Scientist: The target is a secreted protein, and the sequence may be just one domain of it: MVRLRSALLALLTAAACVALPGSWASASPGDTATMCSSSLTPSGWVDVQWWNSWACGTTFNPNMKKIQQVSGMPIGSTVNACASTLPPAGWVQVNRFYSGACQYSAVPSHDPNTWTIKRVS
The binder is a nanobody (VHH), numbered sequentially from its first residue: QVQLVESGGGLVQPGGSLRLSCAASRSLSSFYQMGWYRQAPGKERESVASHYSNGIIAYADSVKGRFTISRDNAKNTVYLQMNSLKPEDTAVYYCTTLSSKGNDYSWGQGTQVTVSS

Folding the sequences together gives this model.
Amino acid sequence: MVRLRSALLALLTAAACVALPGSWASASPGDTATMCSSSLTPSGWVDVQWWNSWACGTTFNPNMKKIQQVSGMPIGSTVNACASTLPPAGWVQVNRFYSGACQYSAVPSHDPNTWTIKRVS
Amino acid sequence: QVQLVESGGGLVQPGGSLRLSCAASRSLSSFYQMGWYRQAPGKERESVASHYSNGIIAYADSVKGRFTISRDNAKNTVYLQMNSLKPEDTAVYYCTTLSSKGNDYSWGQGTQVTVSS
């Protein structure tokens, strides 16, 4: 048996993470993926980190993001999300603060840029 | 609370164009993000376009190359230029904002876009 299965499965999971919004429905709660910030975060996901990557273009500002599946998390769950997408339906902000993970500019700022969101329905 | 005033919706033929406008009650520099969502009958709301405070612009794959989001800071206004409209673009379009101040987000009341022959 060849060990190419692990490499193929890794490629399939990476490709699936870049698919259209409807295909994200197979992800499990808490799963993460990365994408260029020039693509919209899929429904049921939130942004949890932004950074700069040359794979996403030649800019000084952060242009790549890590997203996390929050659809399907139990009522009462909390997540710290970048204030870069609206809280999903059924989620509300319960706190806000600064995080270096959620910087949108190459120019440093300590303004609040992160929300704690909680699933309430 | 930010107030958003939308305009520019209407009835248009397939292949036509519309420009939506969203005037905000605050300077656009106070937002992390301004954007457009839409909701078609019987469907969930979906994000269409976003303009981030760092200059990044994001589009839904279904509208790339046809729709353009832009902003006029002097007028506190965000635009959505919609070209090559298709029947599947028929929806209520909502302007949205995310603000770093006041721990808030806002929606407009929506403007109807109908693409039909």
Every structure and every binding outcome we discuss is computed by a model; none has been measured. The first mutant pairs Tyr52→Arg with Tyr59→Phe, both in CDR2. What do the old residues do?

Colleague: Binder Tyr52 packs against target Trp50 and Ser84, and its side chain hydrogen-bonds to the backbone of Ser84. Tyr59 only grazes Ser38 and Leu40. The double mutant is predicted to be strongly harmful: the model no longer places the nanobody on the target with any confidence, so there are no new contacts to read. Trading an aromatic ring beside Trp50 for a charged, flexible chain may be part of it, but the two mutations are not separated.

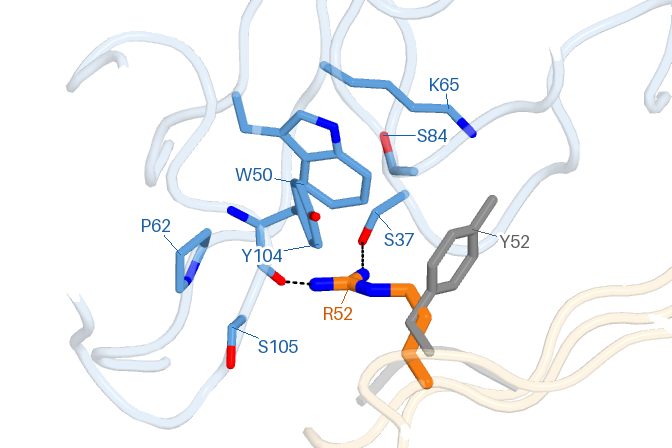
Close-up of Tyr52→Arg, with the old side chain in gray, the new one in orange and target residues including Trp50, Ser84 and Tyr104 in blue. The close-ups each come from a single predicted structure, whose polar contacts are dashed; the text goes by what most predictions agree on, which may be fewer bonds.

Scientist: Next is Ala58→Tyr, also in CDR2. The alanine sits against target Ser38, Ser39 and Leu40, in a loop. What does a large aromatic do there?

Colleague: It is expected to reduce affinity sharply. Again the model finds no placement it trusts, so the tyrosine's own contacts are unknown. Size is the likely reason: alanine already lies close to that loop, and a much bigger side chain may not fit.

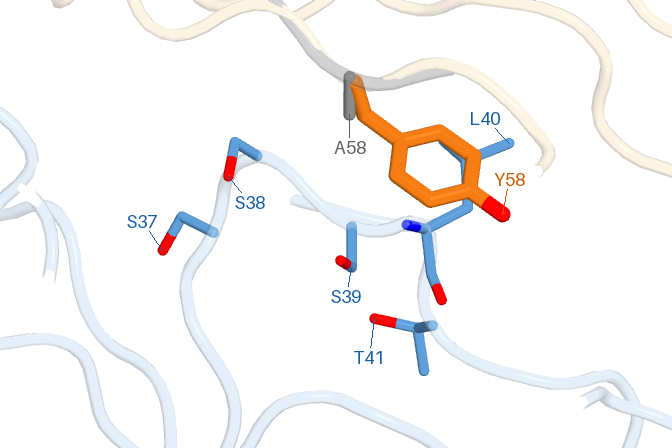
Close-up of Ala58→Tyr, laid onto the earlier design's placement, with target Ser37, Ser38, Ser39, Leu40 and Thr41.

Scientist: Back to position 52, now with Tyr52→Gln and Tyr59→Thr together. The reference is still the starting design, so Tyr52 has its packing on Trp50 and Ser84 and its hydrogen bond, and Tyr59 its light touch on Ser38 and Leu40.

Colleague: This mutant, too, is predicted to be very harmful, and no reliable interface comes out of the model. Glutamine is polar but has no ring to lay against Trp50, which may matter. Since Tyr59 changes as well, the blame can't be assigned.

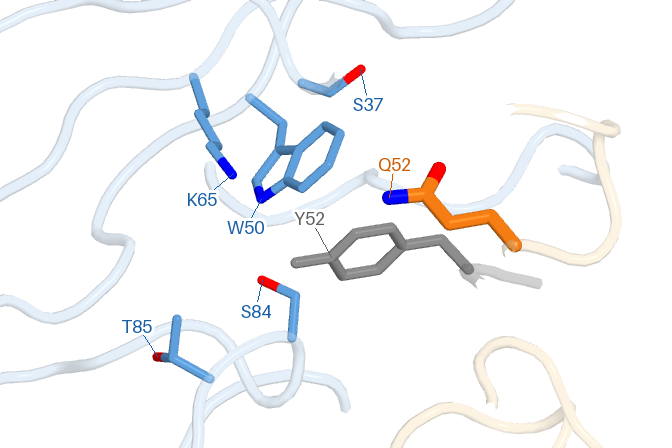
Close-up of Tyr52→Gln, with target Ser37, Trp50, Lys65, Ser84 and Thr85.

Scientist: The next mutant combines Tyr32→Phe in CDR1 with Tyr52→His in CDR2. What does Tyr32 contribute in the reference?

Colleague: Tyr32 packs on target Tyr104 and Asn113, and its side chain hydrogen-bonds to the backbone of Pro112. Tyr52 is as before. Together the two mutations are predicted to be helpful, so both are carried forward.

Phe32 now packs on Ala83, Tyr104, Pro112 and Asn113, while His52 packs on Trp50 and Tyr104. Both old side-chain hydrogen bonds are gone, and binder Asn54 loses its packing on Tyr104, but binder Lys101 gains a salt bridge with target Asp111. Perhaps the aromatic contacts and the new charge pair outweigh the losses. Which mutation helps more is not known.

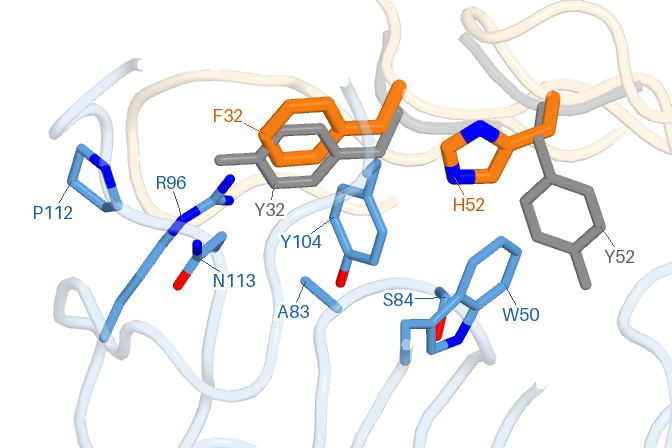
Close-up of Tyr32→Phe and Tyr52→His, with target Trp50, Ala83, Tyr104, Pro112 and Asn113 among the residues drawn.

Scientist: With Phe32 and His52 in the reference, take Leu98→Ala in CDR3. The leucine packs on target Ser84, Thr85, Leu86 and Trp115, so this removes a good deal of greasy surface.

Colleague: It does, and yet the mutation is expected to enhance affinity; Ala98 joins the reference. The alanine keeps only Trp115, and framework Tyr37 lets go of Leu86. In exchange, binder Asp104 forms a hydrogen bond to Gln93 and a salt bridge with Arg96. A plausible reading is that the smaller side chain allows a fit in which Asp104 meets its opposite charge.

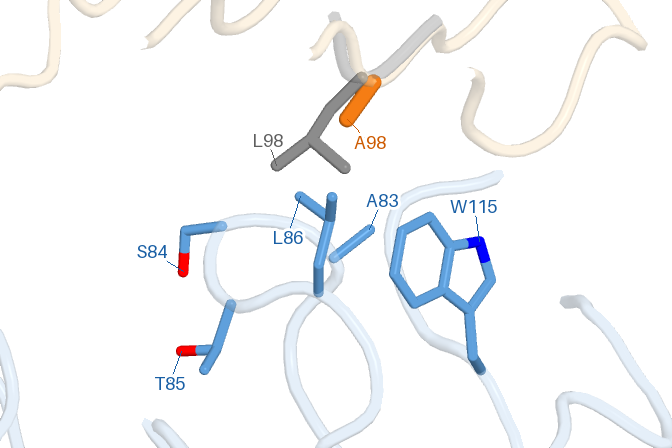
Close-up of Leu98→Ala, with target Ala83, Ser84, Thr85, Leu86 and Trp115.

Scientist: Then what about going large at the same place, with Ala98→Phe? In the reference the alanine touches only Trp115.

Colleague: That is predicted to be harmful, so alanine stays. Phe98 does pack widely, on Ala83, Ser84, Thr85, Leu86 and Trp115, and Tyr37 regains Leu86 with an added hydrogen bond to its backbone. But the salt bridge from Lys101 to Asp111 disappears. Bulk at 98 seems to cost more than its extra contacts return.

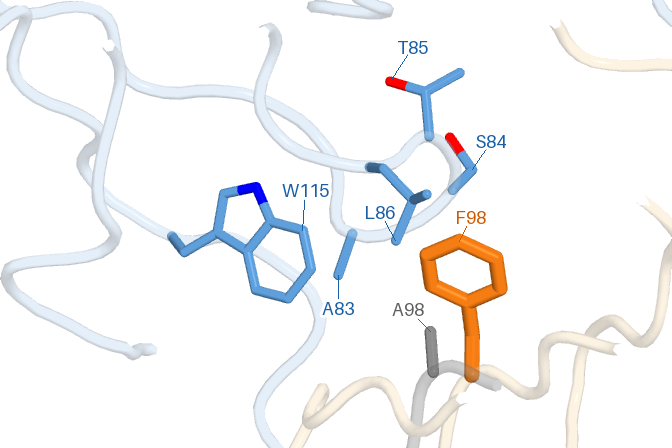
Close-up of Ala98→Phe, with target Ala83, Ser84, Thr85, Leu86 and Trp115.

Scientist: The next mutant has Ile57→Ala in CDR2 and Ser100→Phe in CDR3. Both old residues sit at the margin: Ile57 brushes Ser38, and Ser100 brushes Asp111 and Pro112.

Colleague: As a pair they are expected to reduce affinity. Ala57 still brushes Ser38, and Phe100 makes only slight contact with Arg96 and Pro112. Elsewhere, Ala98 loses Trp115 and Lys101 loses its salt bridge with Asp111, although Tyr37 gains Leu86 and Asp104 packs on Arg96. A large ring near Asp111 may disturb that charge pair, but the mutations are not tested apart.

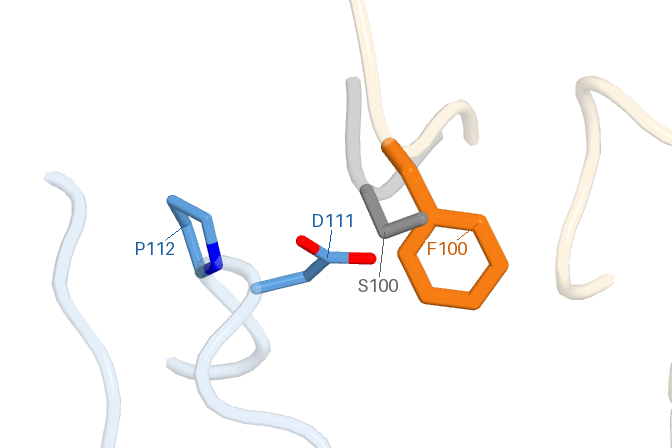
Close-up of Ser100→Phe, with target Asp111 and Pro112.

Scientist: Now Tyr105→Asn, late in CDR3. The tyrosine packs on target Leu86, Pro87 and Trp115. Can a small polar residue stand in?

Colleague: The mutation is predicted to be harmful. Asn105 keeps Leu86 and adds packing and a hydrogen bond to Gln93, but it gives up Pro87 and Trp115. Ala98 also loses Trp115, Asp104 loses its hydrogen bond to Gln93, and the side chain of Gln33 loses its bond to the backbone of Ser84. One new polar contact probably doesn't repay the lost aromatic surface.

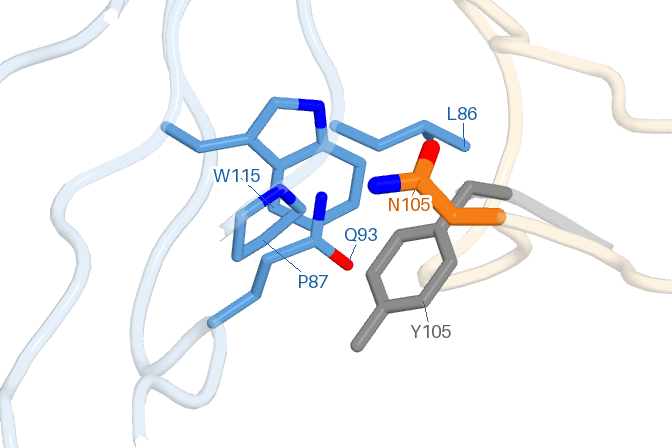
Close-up of Tyr105→Asn, with target Leu86, Pro87, Gln93 and Trp115.

Scientist: Tyr105→Phe is gentler: the ring stays and only the hydroxyl goes. The reference tyrosine has no hydrogen bond listed to the target.

Colleague: Even so, the mutant is expected to bind less well than the reference. Phe105 packs on the same Leu86, Pro87 and Trp115, and Tyr37 adds Leu86. The visible loss is at a distance, where Lys101 no longer pairs with Asp111. The local contacts don't explain why the hydroxyl should matter.

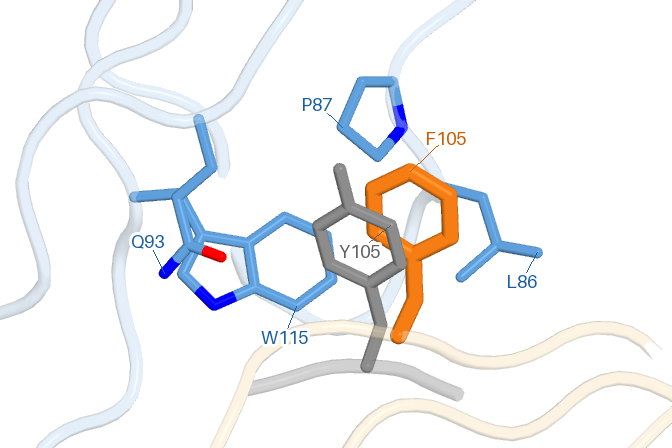
Close-up of Tyr105→Phe, with target Leu86, Pro87, Gln93 and Trp115.

Scientist: Ser50→Gly, at the start of CDR2, looks tiny. The serine barely reaches target Leu40.

Colleague: Small as it is, this mutation is predicted to be severely harmful, and the model loses confidence in where the nanobody sits. With so little contact to lose, the interface gives no explanation.

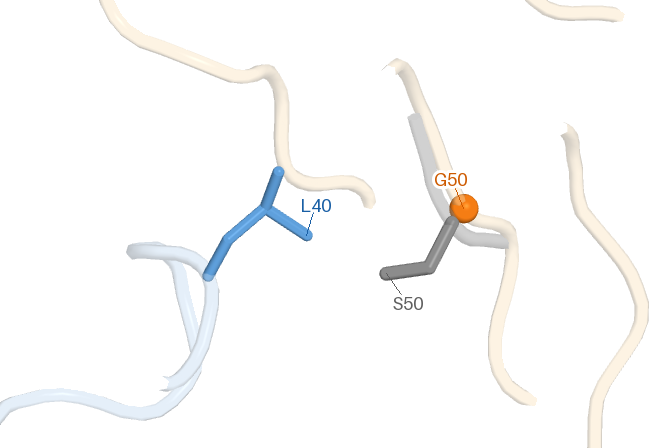
Close-up of Ser50→Gly, laid onto the earlier design's placement, with target Leu40.

Scientist: Position 105 again, with Tyr105→Arg. The reference still has tyrosine against Leu86, Pro87 and Trp115.

Colleague: Here the expected loss of affinity is large. Arg105 hydrogen-bonds to the backbone of Ala83 and packs on Leu86, but Pro87 and Trp115 are abandoned. Thr96 loses Leu86, Ala98 loses Trp115 and Lys101 loses Asp111; Tyr37 picks up Leu86. A charged side chain is likely a poor match for this largely hydrophobic patch.

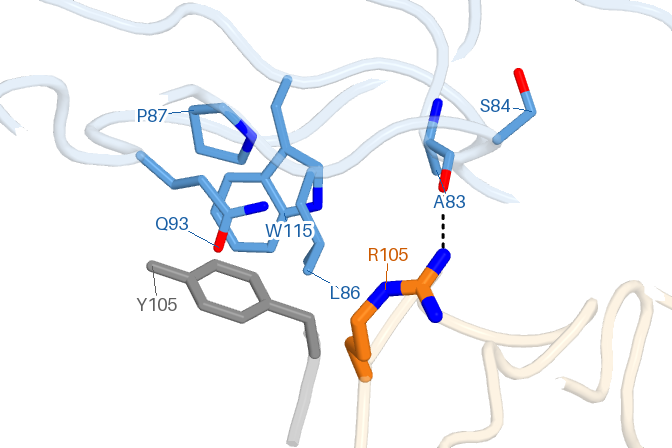
Close-up of Tyr105→Arg, with target Ala83, Ser84, Leu86, Pro87, Gln93 and Trp115.

Scientist: Next, Ser50→Asp and Ile56→Phe together, both in CDR2. Ser50 grazes Leu40, while Ile56 packs on Ser37, Ser38 and Asn63.

Colleague: The pair is predicted to be highly harmful. Asp50 packs on Leu40, but Phe56 holds only Asn63. Around them, His52 swaps Tyr104 for Ser84, Ser53 and Asn54 pick up contacts with Tyr104, Asn54 loses its hydrogen bond to the backbone of Pro62, and the Lys101 salt bridge breaks. Phenylalanine may be too big for the spot isoleucine fills, though Asp50 could equally be at fault.

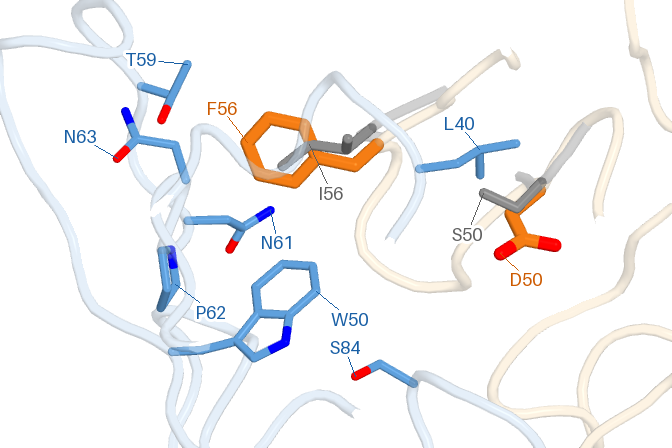
Close-up of Ile56→Phe and Ser50→Asp, with target Leu40, Trp50, Asn61, Pro62 and Asn63 among the residues drawn.

Scientist: Asp104→Leu in CDR3, then. The aspartate has a salt bridge with target Arg96, and it packs on and hydrogen-bonds to Gln93.

Colleague: Replacing it is expected to reduce affinity. Leu104 packs on Gln93, Arg96 and Trp115, and Tyr37 gains Leu86, so there is no shortage of contact. What leucine can't supply is a negative charge for Arg96 or a hydrogen bond to Gln93, and that is the probable cause.

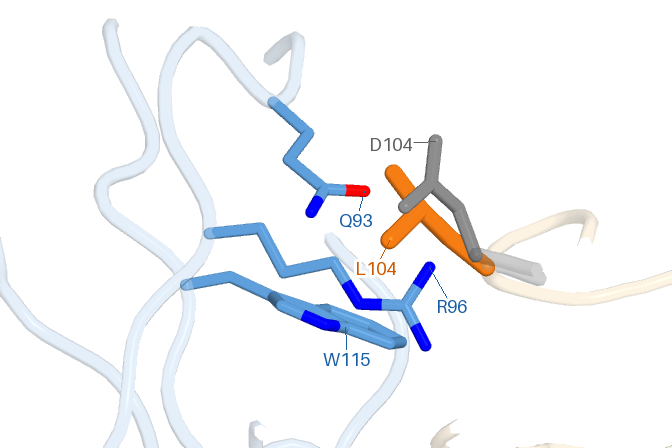
Close-up of Asp104→Leu, with target Gln93, Arg96 and Trp115.

Scientist: And His52→Leu? This one changes position 52 alone. The histidine packs on Trp50 and Tyr104.

Colleague: By itself it is predicted to be very harmful. Leu52 keeps Trp50 and reaches Ser84 but drops Tyr104. Asn54 shifts onto Tyr104, losing its packing on Asn61 and its hydrogen bond to the backbone of Pro62; Ile56 trades Ser38 for Trp50. Leucine is neither aromatic nor polar, and this site between two aromatic target residues seems to need more than grease.

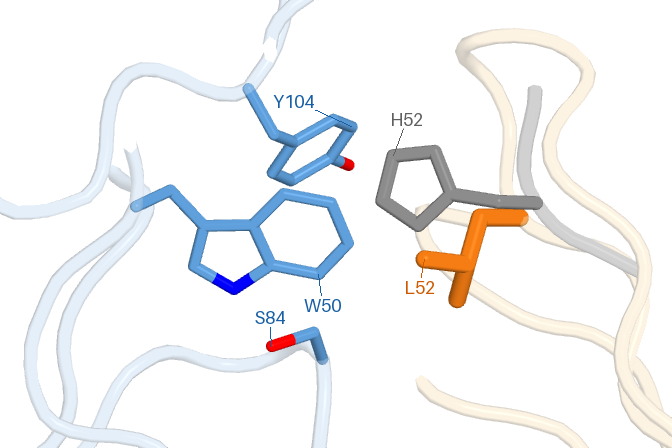
Close-up of His52→Leu, with target Trp50, Ser84 and Tyr104.

Scientist: Tyr105→Pro puts a compact, rigid residue where the tyrosine meets Leu86, Pro87 and Trp115.

Colleague: The mutant is predicted to be harmful, even though Pro105 still packs on all three and Tyr37 adds Leu86. Asp104 loses its packing and hydrogen bond to Gln93, and Gln33 loses its bond to the Ser84 backbone. Proline has less surface to offer and no ring like tyrosine's, which may contribute.

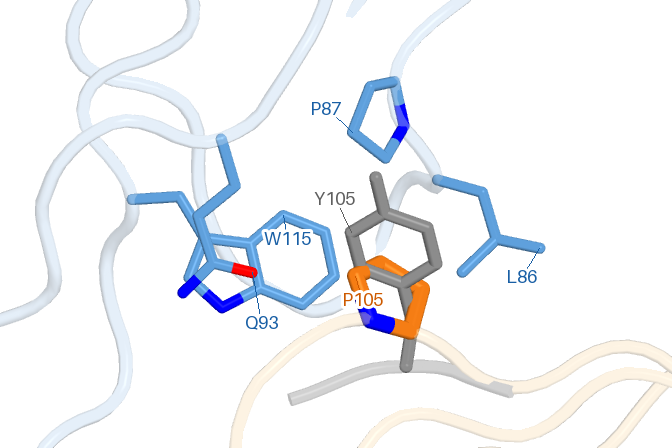
Close-up of Tyr105→Pro, with target Leu86, Pro87, Gln93 and Trp115.

Scientist: Phe32→Arg, in CDR1, swaps an aromatic for a positive charge. The phenylalanine packs on Ala83 and Tyr104.

Colleague: This one is predicted to be harmless, with affinity about level with the reference, which keeps Phe32. Arg32 packs on the same two residues. His52 gains Ser84 and the backbone of Asn103 bonds to Gln93, while Gln33 loses the Ser84 backbone and Asp104 loses Gln93. The long arginine chain can evidently cover the same surface, and the other changes may roughly cancel.

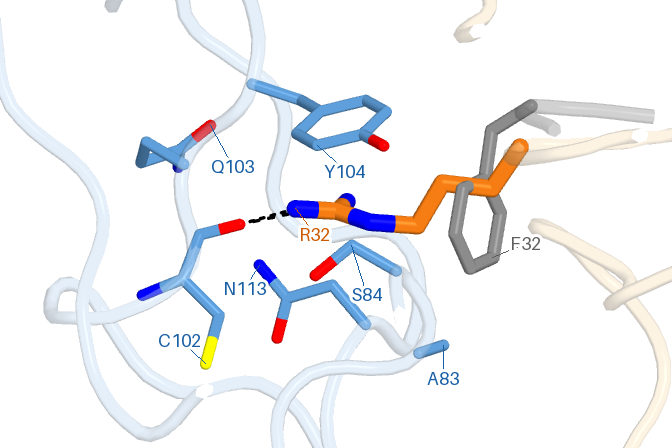
Close-up of Phe32→Arg, with target Ala83, Ser84, Tyr104 and Asn113 among the residues drawn.

Scientist: Now Ile56→Arg in CDR2 with Ser100→Arg in CDR3. Ile56 packs on Ser37, Ser38 and Asn63; Ser100 brushes Asp111 and Pro112.

Colleague: Together they are expected to reduce affinity severely, and the model offers no dependable interface. A long charged chain probably suits the isoleucine's place badly, but Arg100 may share the blame.

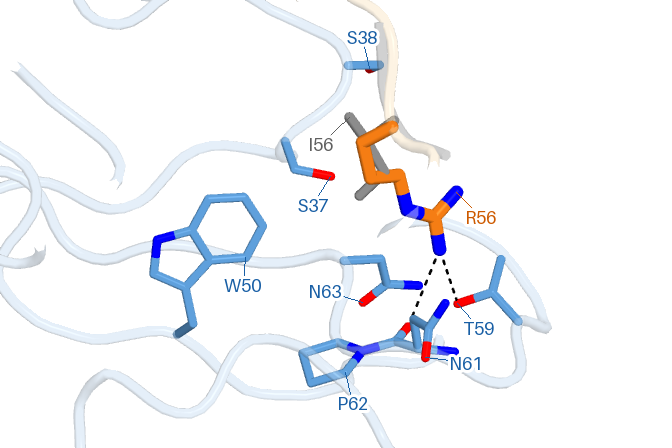
Close-up of Ile56→Arg, with target Ser37, Ser38, Trp50, Asn61, Pro62 and Asn63 among the residues drawn.

Scientist: Where does that leave the reference?

Colleague: It is the best design of the run, carrying Tyr32→Phe, Tyr52→His and Leu98→Ala, and it is predicted to be far better than the starting nanobody. Confidence in its modelled interface is moderate. Its sequence: QVQLVESGGGLVQPGGSLRLSCAASRSLSSFFQMGWYRQAPGKERESVASHHSNGIIAYADSVKGRFTISRDNAKNTVYLQMNSLKPEDTAVYYCTTASSKGNDYSWGQGTQVTVSS

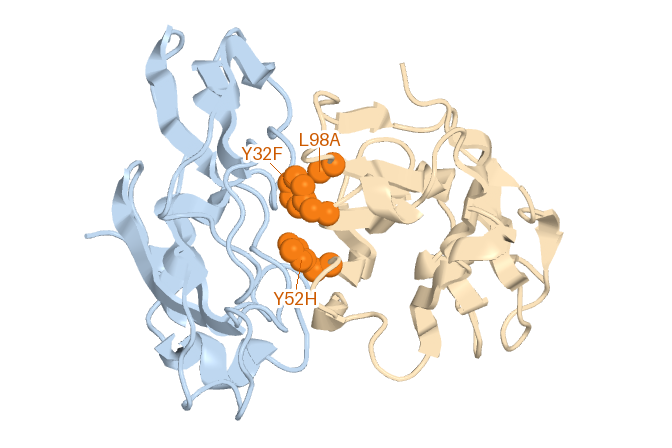
The whole final complex, with the target in pale blue, the binder in pale orange and the side chains that differ from the start as orange spheres.

Scientist: So what does this target want from a binder?

Colleague: The predictions favor an aromatic, partly polar side chain at 52, against Trp50 and Tyr104. Histidine serves there and leucine does not; arginine and glutamine also fare badly, though only alongside changes at 59. At 105 they favor tyrosine, over Leu86, Pro87 and Trp115: phenylalanine, asparagine, proline and arginine all do worse, arginine most of all.

Position 98 should stay small, since alanine beats both leucine and phenylalanine. Position 104 wants a negative charge for Arg96. A positive charge at 101 can pair with Asp111; several harmful mutants lose that bridge, though Lys101 itself is never mutated.

In CDR2, keep alanine at 58 and serine at 50, where even glycine is costly for reasons the contacts don't show. Isoleucine at 56 looks worth keeping, but both of its replacements came with a second mutation. Position 32 is more forgiving, taking phenylalanine or arginine about equally.

Above all, avoid judging a mutation by added contact alone. Phe98 and Leu104 both touch plenty of the target, and both are predicted to be worse than the small or charged residue they replace.